Substitutions in a minibinder against a bacterial ABM domain-containing protein

The target was a bacterial ABM domain-containing protein.

Target sequence: MSLPANLVTIHPYFKAHAGTTFEQIEEVLREFVAATKTEPDCLFYEFTVNDDVVFCREGYPGGEATLHHLQNVGSVIAKMLTISDMIRLEFHGPAAEIDKLREPLAHLNPAWFVLHGGIER

Starting binder sequence: MFIRELRRLARELLSTDDEEERKRLAREIMDLVYEEFGGSANMSERTQEFFVGQPEINPEAVVHFALFQAVKNGMISEEEFEEELDSLFQ

A model of the two together, with the target as the first chain:
């Protein structure tokens, strides 16, 4: 199985507020997963946790699908931010796809990682 | 005092359909939260801009966020939080 050449990945870092319980986090993660399951374009979507930081490994075929995902889960992000802080946000992908994201997502001040090489399978 | 001012701003934010007013009120609410809770609000600039930097403000999300910070910081109980939501969103 190969990933598309236009793959865009999002890497959000949510630091849980002091006092946030594991159950509160898990409930919101289930909502993220449920909403994202409605997106046929989502290629992978996995939450991982390190101490009080929640991270997501997620991929989409291009900038348009990435923007659609962010629109689709906007209300869940708002809920997540009631119990956590988005301390870092990264977007990785080819220049052409990243360029589609710069203006609409500028307000979030993400780190932009433009593809410069890798293996092809 | 925080709760009284938040109620006033929230009612204004929830009742207007003028997008420029929504942006102004949302920023006032976020400023109020920051002034009251500061670092204990655990609120980076990125988190703030998620709520107030959107092309179209989501008023309910802003109010819900702000009111929940009062719960997290011990100013109101979870029961009082639900009562405030019911009052504001009817």
């Amino acid at each position: 199985m190969s990933l598309p050449a236009n793959l865009v990945t999002i890497h959000p870092y949510f630091k849980a507020h002091a006092g946030t319980t594991f159950e509160q986090i898990e409930e919101v993660l289930r909502e993220f997963v449920a909403a994202t399951k409605t997106e046929p374009d989502c290629l992978f979507y996995e939450f991982t946790v390190n101490d009080d930081v929640v991270f997501c490994r997620e991929g989409y075929p291009g900038g348009e699908a990435t923007l659609h995902h962010l629109q689709n889960v906007g209300s869940v992000i708002a809920k997540m931010l009631t119990i956590s802080d988005m301390i870092r946000l990264e977007f990785h992908g080819p220049a052409a796809e990243i360029d589609k994201l710069r203006e609409p997502l500028a307000h979030l001040n993400p780190a932009w990682f433009v593809l410069h090489g890798g293996i092809e399978r | 005092m925080f709760i009284r001012e938040l109620r006033r701003l929230a009612r204004e934010l929830l009742s207007t359909d003028d997008e420029e007013e929504r942006k102004r009120l949302a920023r006032e609410i976020m400023d109020l939260v920051y002034e009251e809770f500061g670092g204990s609000a655990n609120m980076s600039e990125r988190t703030q801009e998620f709520f107030v930097g959107q092309p179209e403000i989501n008023p309910e999300a802003v109010v819900h966020f702000a009111l929940f910070q009062a719960v997290k910081n011990g100013m109101i109980s979870e029961e009082e939080f639900e009562e405030e939501l019911d009052s504001l969103f009817q």

All structures and effects on binding were computed rather than measured, with each outcome reflecting how favorably a predicted interface was judged.

Design 1. Phe51→Trp, in helix 3 of the starting binder, made predicted binding much stronger. Phenylalanine had rested against the target's Ala78 and Leu81, and the larger indole kept both while reaching Ile77, probably covering more of this nonpolar helix face. Elsewhere, binder Gln54 gained a hydrogen bond to target His107 and binder Ile57 met target Leu70 and Gln71, although binder Arg46 and Thr47 lost some contacts. This became the running best.

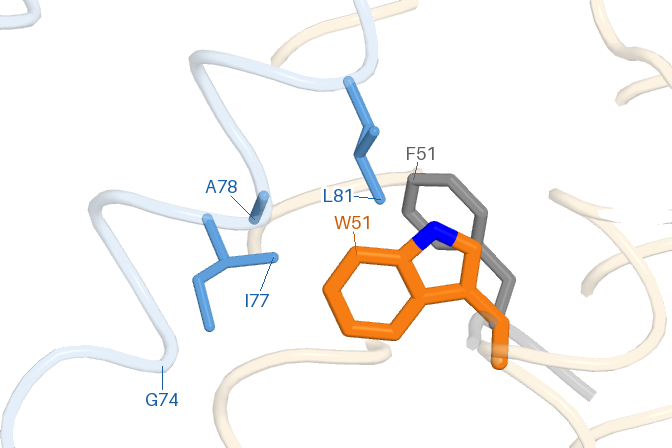
Phe51→Trp beside target Gly74, Ile77, Ala78 and Leu81, with the old side chain gray, the new one orange and target residues blue. Here and below, any dashes link polar atoms that lie close in one sampled model; some don't hold up in repeat predictions, and the text doesn't count them.

Design 2. With Lys23→Arg in helix 2, the binder was predicted to bind far worse than the running best. The lysine had made no steady contact with the target, and the new complex could not be modelled with confidence. The contacts did not explain why a substitution that preserved the charge cost so much.

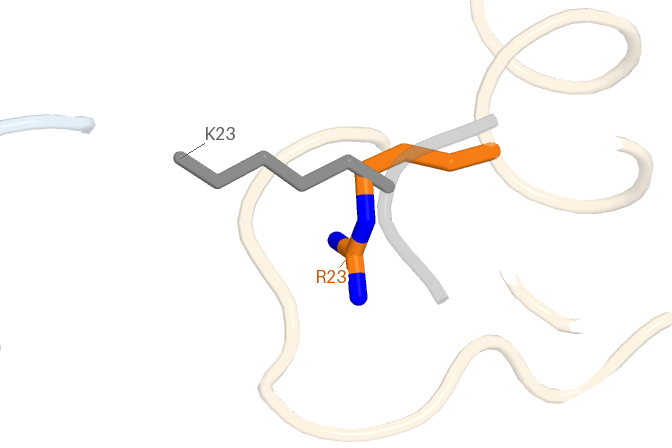
Lys23→Arg, with no target residue near enough to be drawn.

Design 3. Glu56→Arg in helix 3, Asn58→Asp in the following loop and Phe68→Tyr in helix 4 gave a much poorer predicted binder. Glu56 had lacked a steady partner, Asn58 had hydrogen-bonded to the backbone of target Gln71, and Phe68 had lain against target Ala78 and Lys79. No reliable arrangement emerged, and the three effects could not be separated.

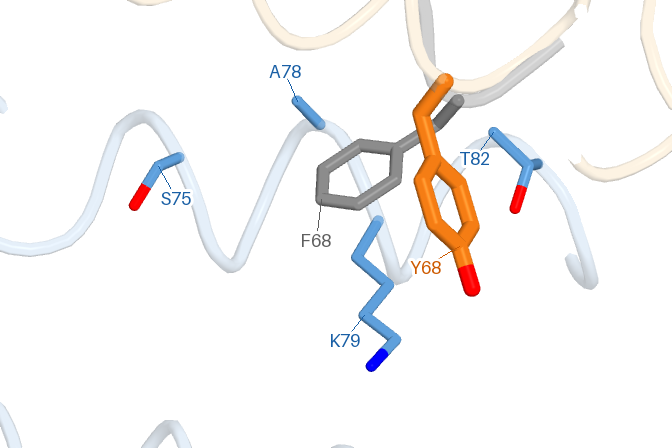
Phe68→Tyr, overlaid on the earlier pose, with target Ser75, Ala78, Lys79 and Thr82.

Design 4. Asn42→His, in the loop before helix 3, left predicted binding far weaker. Asparagine had nestled against target His17 and hydrogen-bonded to it through the binder's backbone. The bulkier ring may have fitted this spot poorly, but the binder's placement was too uncertain to tell.

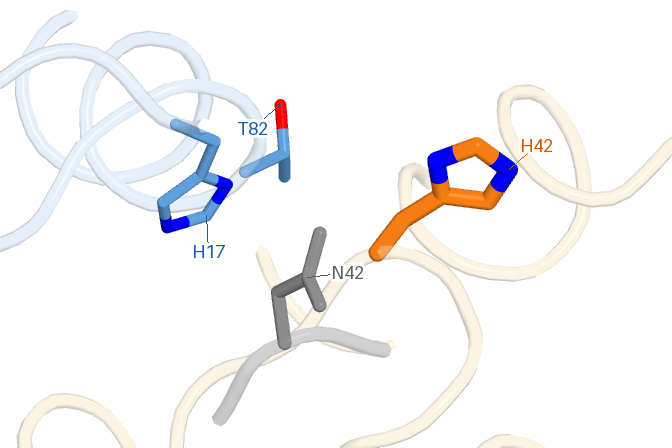
Asn42→His, overlaid on the earlier pose, with target His17 and Thr82.

Design 5. A design combining Phe50→Tyr in helix 3, Asn58→Leu in the loop, and Phe65→Tyr and Lys72→Arg in helix 4 was predicted to bind much worse. Phe50 had covered target Ile77, Leu81, Met86 and Leu108, and Phe65 target Ala78, Leu81 and Thr82. Asn58 and Lys72 had hydrogen-bonded to the target backbone at Gln71 and Thr82, respectively. Burying hydroxyls on a largely nonpolar surface was one plausible cost, though no dependable structure supported this.

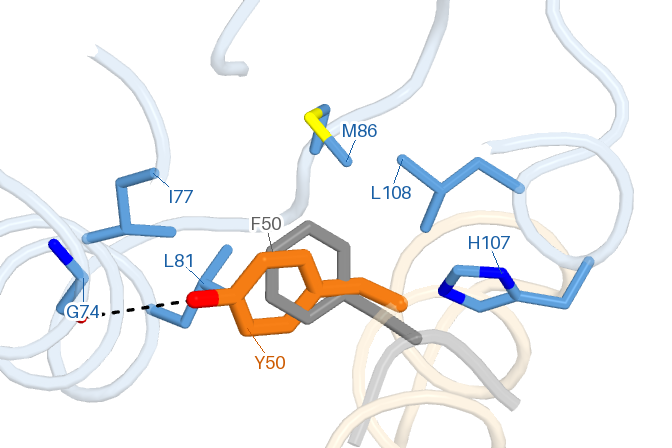
Phe50→Tyr among target Ile77, Leu81, Met86 and Leu108.

Design 6. Gln54→Phe in helix 3, together with Asn58→Asp and Phe68→Tyr, produced a better predicted binder. Position 54 traded its hydrogen bond to target His107 for packing against target Gly74 and Ile77, where glycine's lack of a side chain probably left room for a ring. Asp58 lost the hydrogen bond to target Gln71 and only grazed the surface, while Tyr68 stayed on target Ala78 and Lys79. All three substitutions entered the running best.

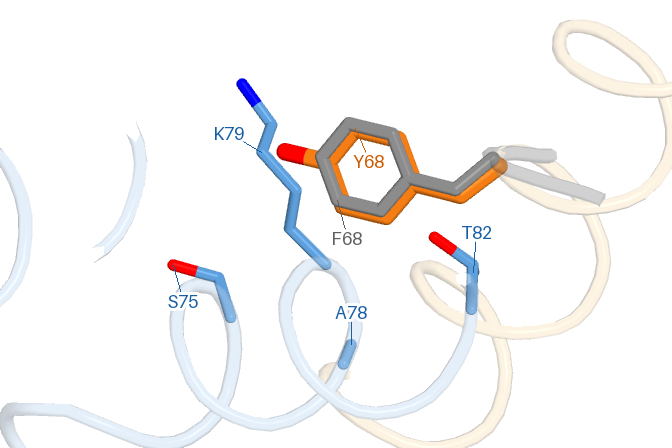
Phe68→Tyr beside target Ser75, Ala78, Lys79 and Thr82.

Design 7. After Asn42→Glu in the loop and Phe54→Leu and Ile57→Tyr in helix 3, predicted binding was far weaker. Asn42 had held target His17, Phe54 had covered target Gly74 and Ile77, and Ile57 had fitted against target Leu70, Gln71 and Leu105. Three points of attachment thus changed at once, and the binder could no longer be placed reliably.

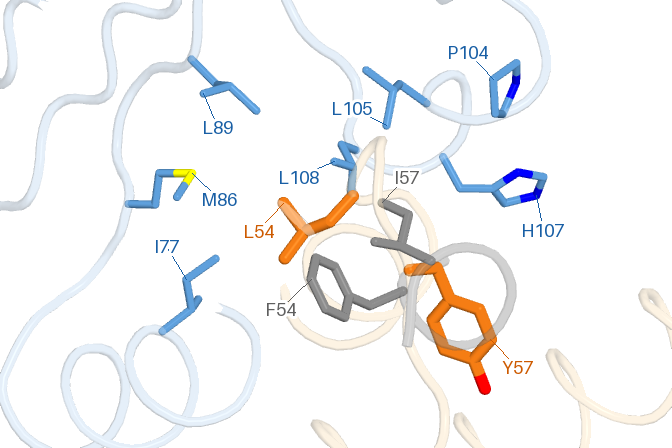
Ile57→Tyr and Phe54→Leu, overlaid on the earlier pose, near target Ile77, Pro104, Leu105 and Leu108.

Design 8. Glu56→Arg alone left predicted binding essentially unchanged. Unlike glutamate, arginine engaged the target, forming a salt bridge with its Glu103 and touching Pro104; exposed ion pairs often add little because water competes for them. The substitution was not kept. However, this design differed from the much poorer design 3 only by Gln54→Phe, which pointed to Phe54 as the source of the gain in design 6.

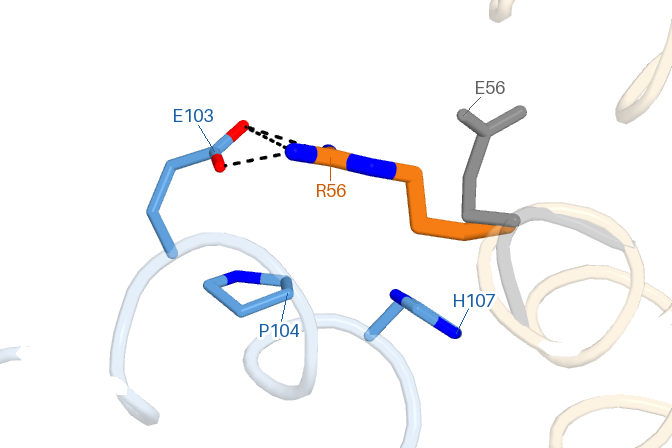
Glu56→Arg with target Glu103, Pro104 and His107.

Design 9. Carrying Tyr34→Arg in helix 2, Glu56→Arg in helix 3 and His64→Tyr in helix 4, the binder was predicted to bind about as well as the running best. Neither residue at position 34 engaged the target steadily, and Arg56 again paired with target Glu103. Tyr64 extended histidine's contact with target Ser75 to Ala78 and Lys79, but binder Tyr68 exchanged target Ala78 for Thr82, so coverage may merely have been redistributed. Design 6 remained the running best.

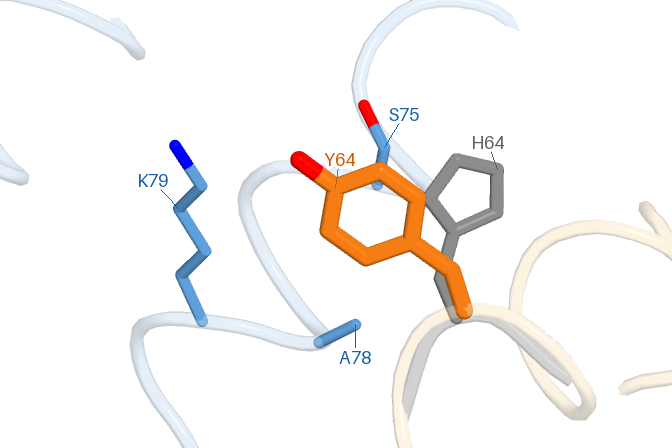
His64→Tyr beside target Ser75, Ala78 and Lys79.

Design 10. Ser44→Ala in the loop before helix 3, Gly53→Pro within that helix and Tyr68→Phe made a far poorer predicted binder. Alanine lacked the hydroxyl with which Ser44 could bond to target Asp85, and proline, replacing a glycine that had brushed target His107, may have distorted the helix. Phenylalanine at 68 had earlier made the same packing contacts as tyrosine, so it seemed the least likely cause, but the new complex was too uncertain to check.

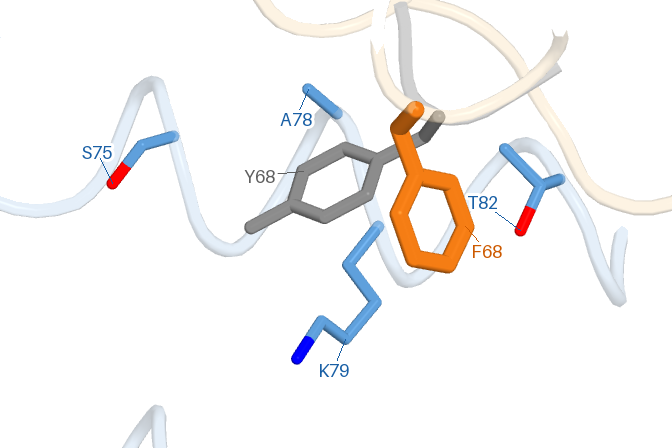
Tyr68→Phe, overlaid on the earlier pose, with target Ser75, Ala78, Lys79 and Thr82.

Design 11. Phe54→Ile, Phe65→Ser and Tyr68→Met weakened predicted binding greatly. The three rings had lined the target helix from Gly74 to Thr82, and without them no convincing binding mode appeared. Loss of broad nonpolar packing was a likely reason, although no single position could be blamed.

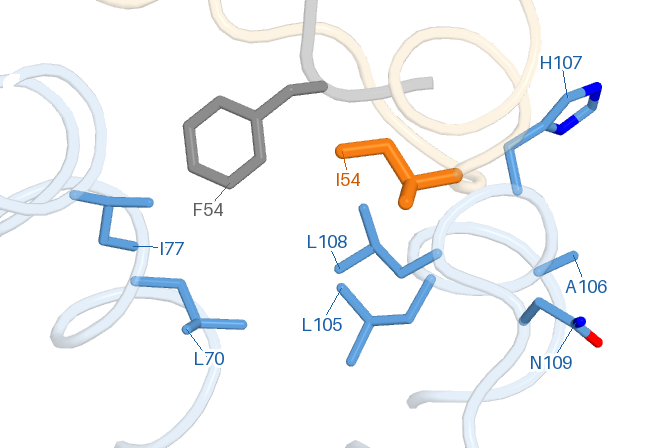
Phe54→Ile, overlaid on the earlier pose, near target Leu70, Ile77, Leu105 and Leu108.

Design 12. With Phe50→Tyr and Ile57→Val in helix 3 and Ala61→Lys in helix 4, the design was predicted to bind much worse. Its contacts could not be established, but each substitution carried a risk. Tyrosine again brought a hydroxyl to the nonpolar patch around target Met86, valine shortened the reach toward target Leu70 and Leu105, and lysine put a long, charged chain where alanine had sat against target Gly74.

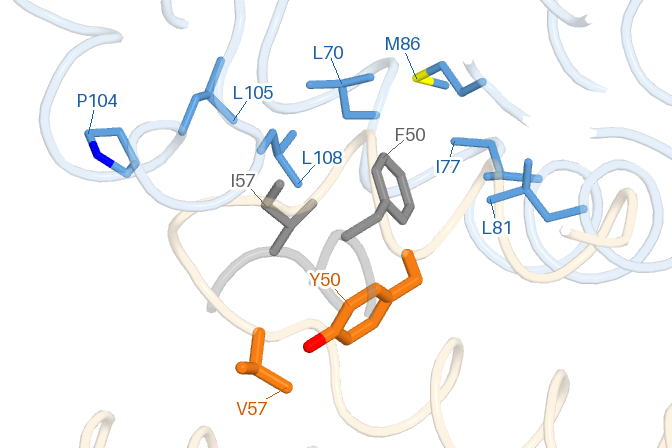
Phe50→Tyr and Ile57→Val, overlaid on the earlier pose, with target Leu70, Ile77, Leu81, Met86 and Leu105.

Design 13. Glu49→Gln and Ile57→Phe in helix 3, with Phe65→Leu and Lys72→Arg in helix 4, gave far weaker predicted binding. Glu49 had only skimmed target His107, whereas Ile57 and Phe65 had supplied nonpolar packing and Lys72 had bonded to the backbone of target Thr82. Positions 57 and 65 stayed hydrophobic, so shape may have mattered, but there was no trustworthy complex to inspect.

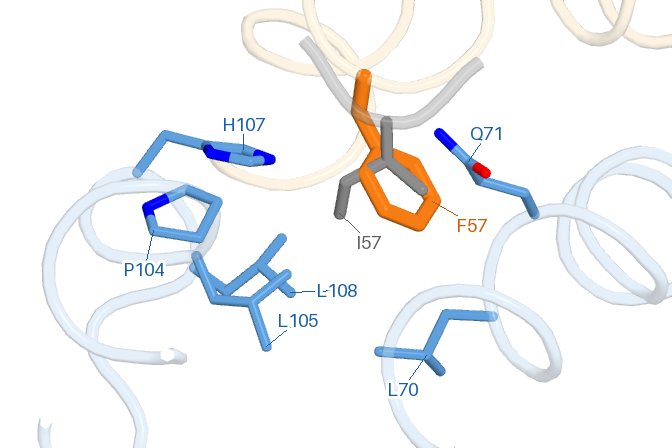
Ile57→Phe near target Leu70, Gln71, Pro104 and Leu105.

Design 14. Lys23→Arg, Trp51→Phe, Pro55→Val and His64→Tyr together made predicted binding stronger. Arg23 reached target His107, which lysine had not. Phe51 gave up target Ile77 but kept Ala78 and Leu81, and Tyr64 touched target Ser75 as histidine had. Val55, like proline, had no steady partner, but may have relaxed helix 3, since neighboring Phe54 now also met target Leu70 and Leu108. All four entered the running best, with none individually credited. The contrast with designs 1 and 2 suggested that positions 51 and 23 depended on their surroundings.

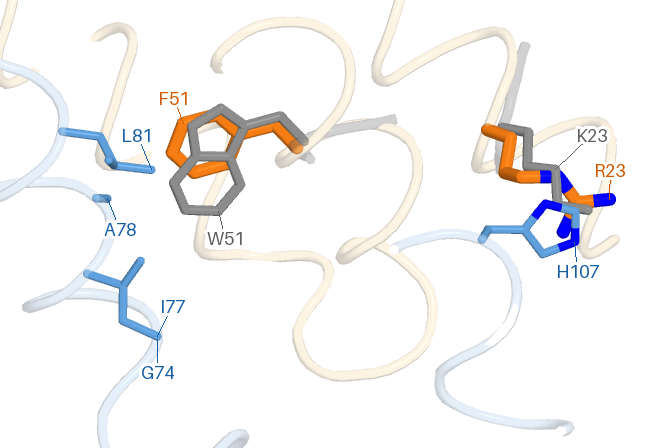
Trp51→Phe and Lys23→Arg with target Ile77, Ala78, Leu81 and His107.

Design 15. Ala41→Arg in helix 2, with Ala61→Ile and Tyr68→Lys in helix 4, yielded a much poorer predicted binder. Arg41 lost alanine's faint contact with target His17, and Ile61 only brushed the area around target Gly74, where alanine had packed. Tyr68 had hydrogen-bonded to the backbone of target Ser75 and covered Ala78 and Lys79. Lysine instead placed a positive charge near target Lys79, probably adding repulsion to the loss of packing.

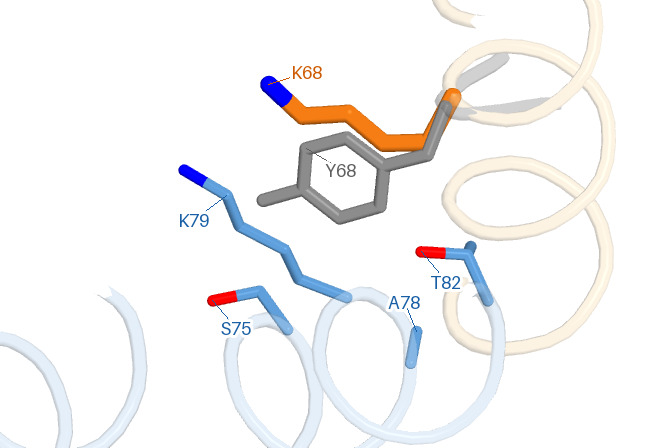
Tyr68→Lys beside target Ser75, Ala78, Lys79 and Thr82.

Design 16. Following Arg46→Val and Ile57→Gly in helix 3 and Tyr68→Gln and Lys72→Arg in helix 4, the binder was predicted to bind far worse. It shifted on the target. Val46 touched target Met86 but lacked arginine's hydrogen bond to the backbone of target Ile87, and Gly57 lost all packing against target Leu70, Gln71, Pro104 and Leu105. Gln68 moved to target Thr82 and Arg72 to target His17, which binder Asn42 released. The new contacts apparently did not compensate.

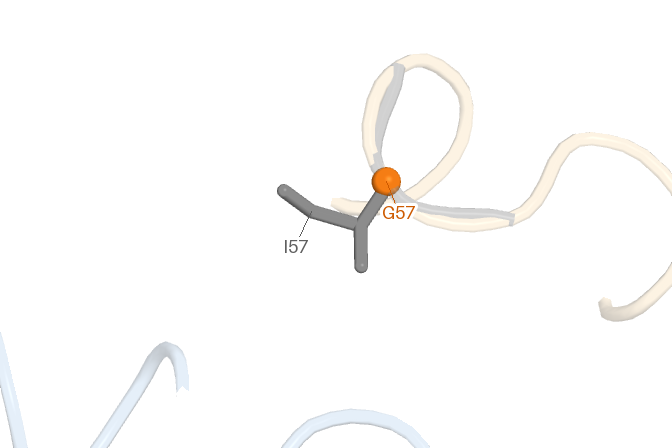
Ile57→Gly, with the old binder overlaid on the new pose and no target residue near enough to be drawn.

Design 14 was the best overall and was predicted to bind far better than the starting binder. It carried Lys23→Arg, Gln54→Phe, Pro55→Val, Asn58→Asp, His64→Tyr and Phe68→Tyr, with position 51 back at phenylalanine.

Final binder sequence: MFIRELRRLARELLSTDDEEERRRLAREIMDLVYEEFGGSANMSERTQEFFVGFVEIDPEAVVYFALYQAVKNGMISEEEFEEELDSLFQ

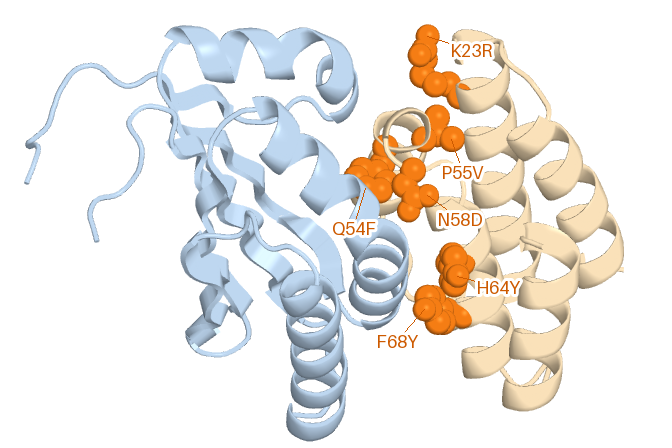
The final complex, with the target pale blue, the binder pale orange and side chains that differ from the start as orange spheres.

The predictions favored a nonpolar face on binder helices 3 and 4, covering target Leu70, Ile77, Ala78, Leu81, Met86, Leu105 and Leu108. On the binder, this meant phenylalanine at 50, 54 and 65, tryptophan or phenylalanine at 51, isoleucine at 57, a small residue at 61 and an aromatic ring at 68. The evidence was most direct for positions 51 and 54, since the others changed only in groups.

Around that face, the favored designs kept polar contacts from binder Asn42 to target His17, from binder Ser44 to target Asp85, and from binder Arg46 and Lys72 to the target backbone. An extra salt bridge to target Glu103 brought no clear benefit. The predictions disfavored designs that replaced binder Asn42, added hydroxyls at 50 or 65, resized 57, enlarged 61, put proline at 53 or set a positive charge beside target Lys79.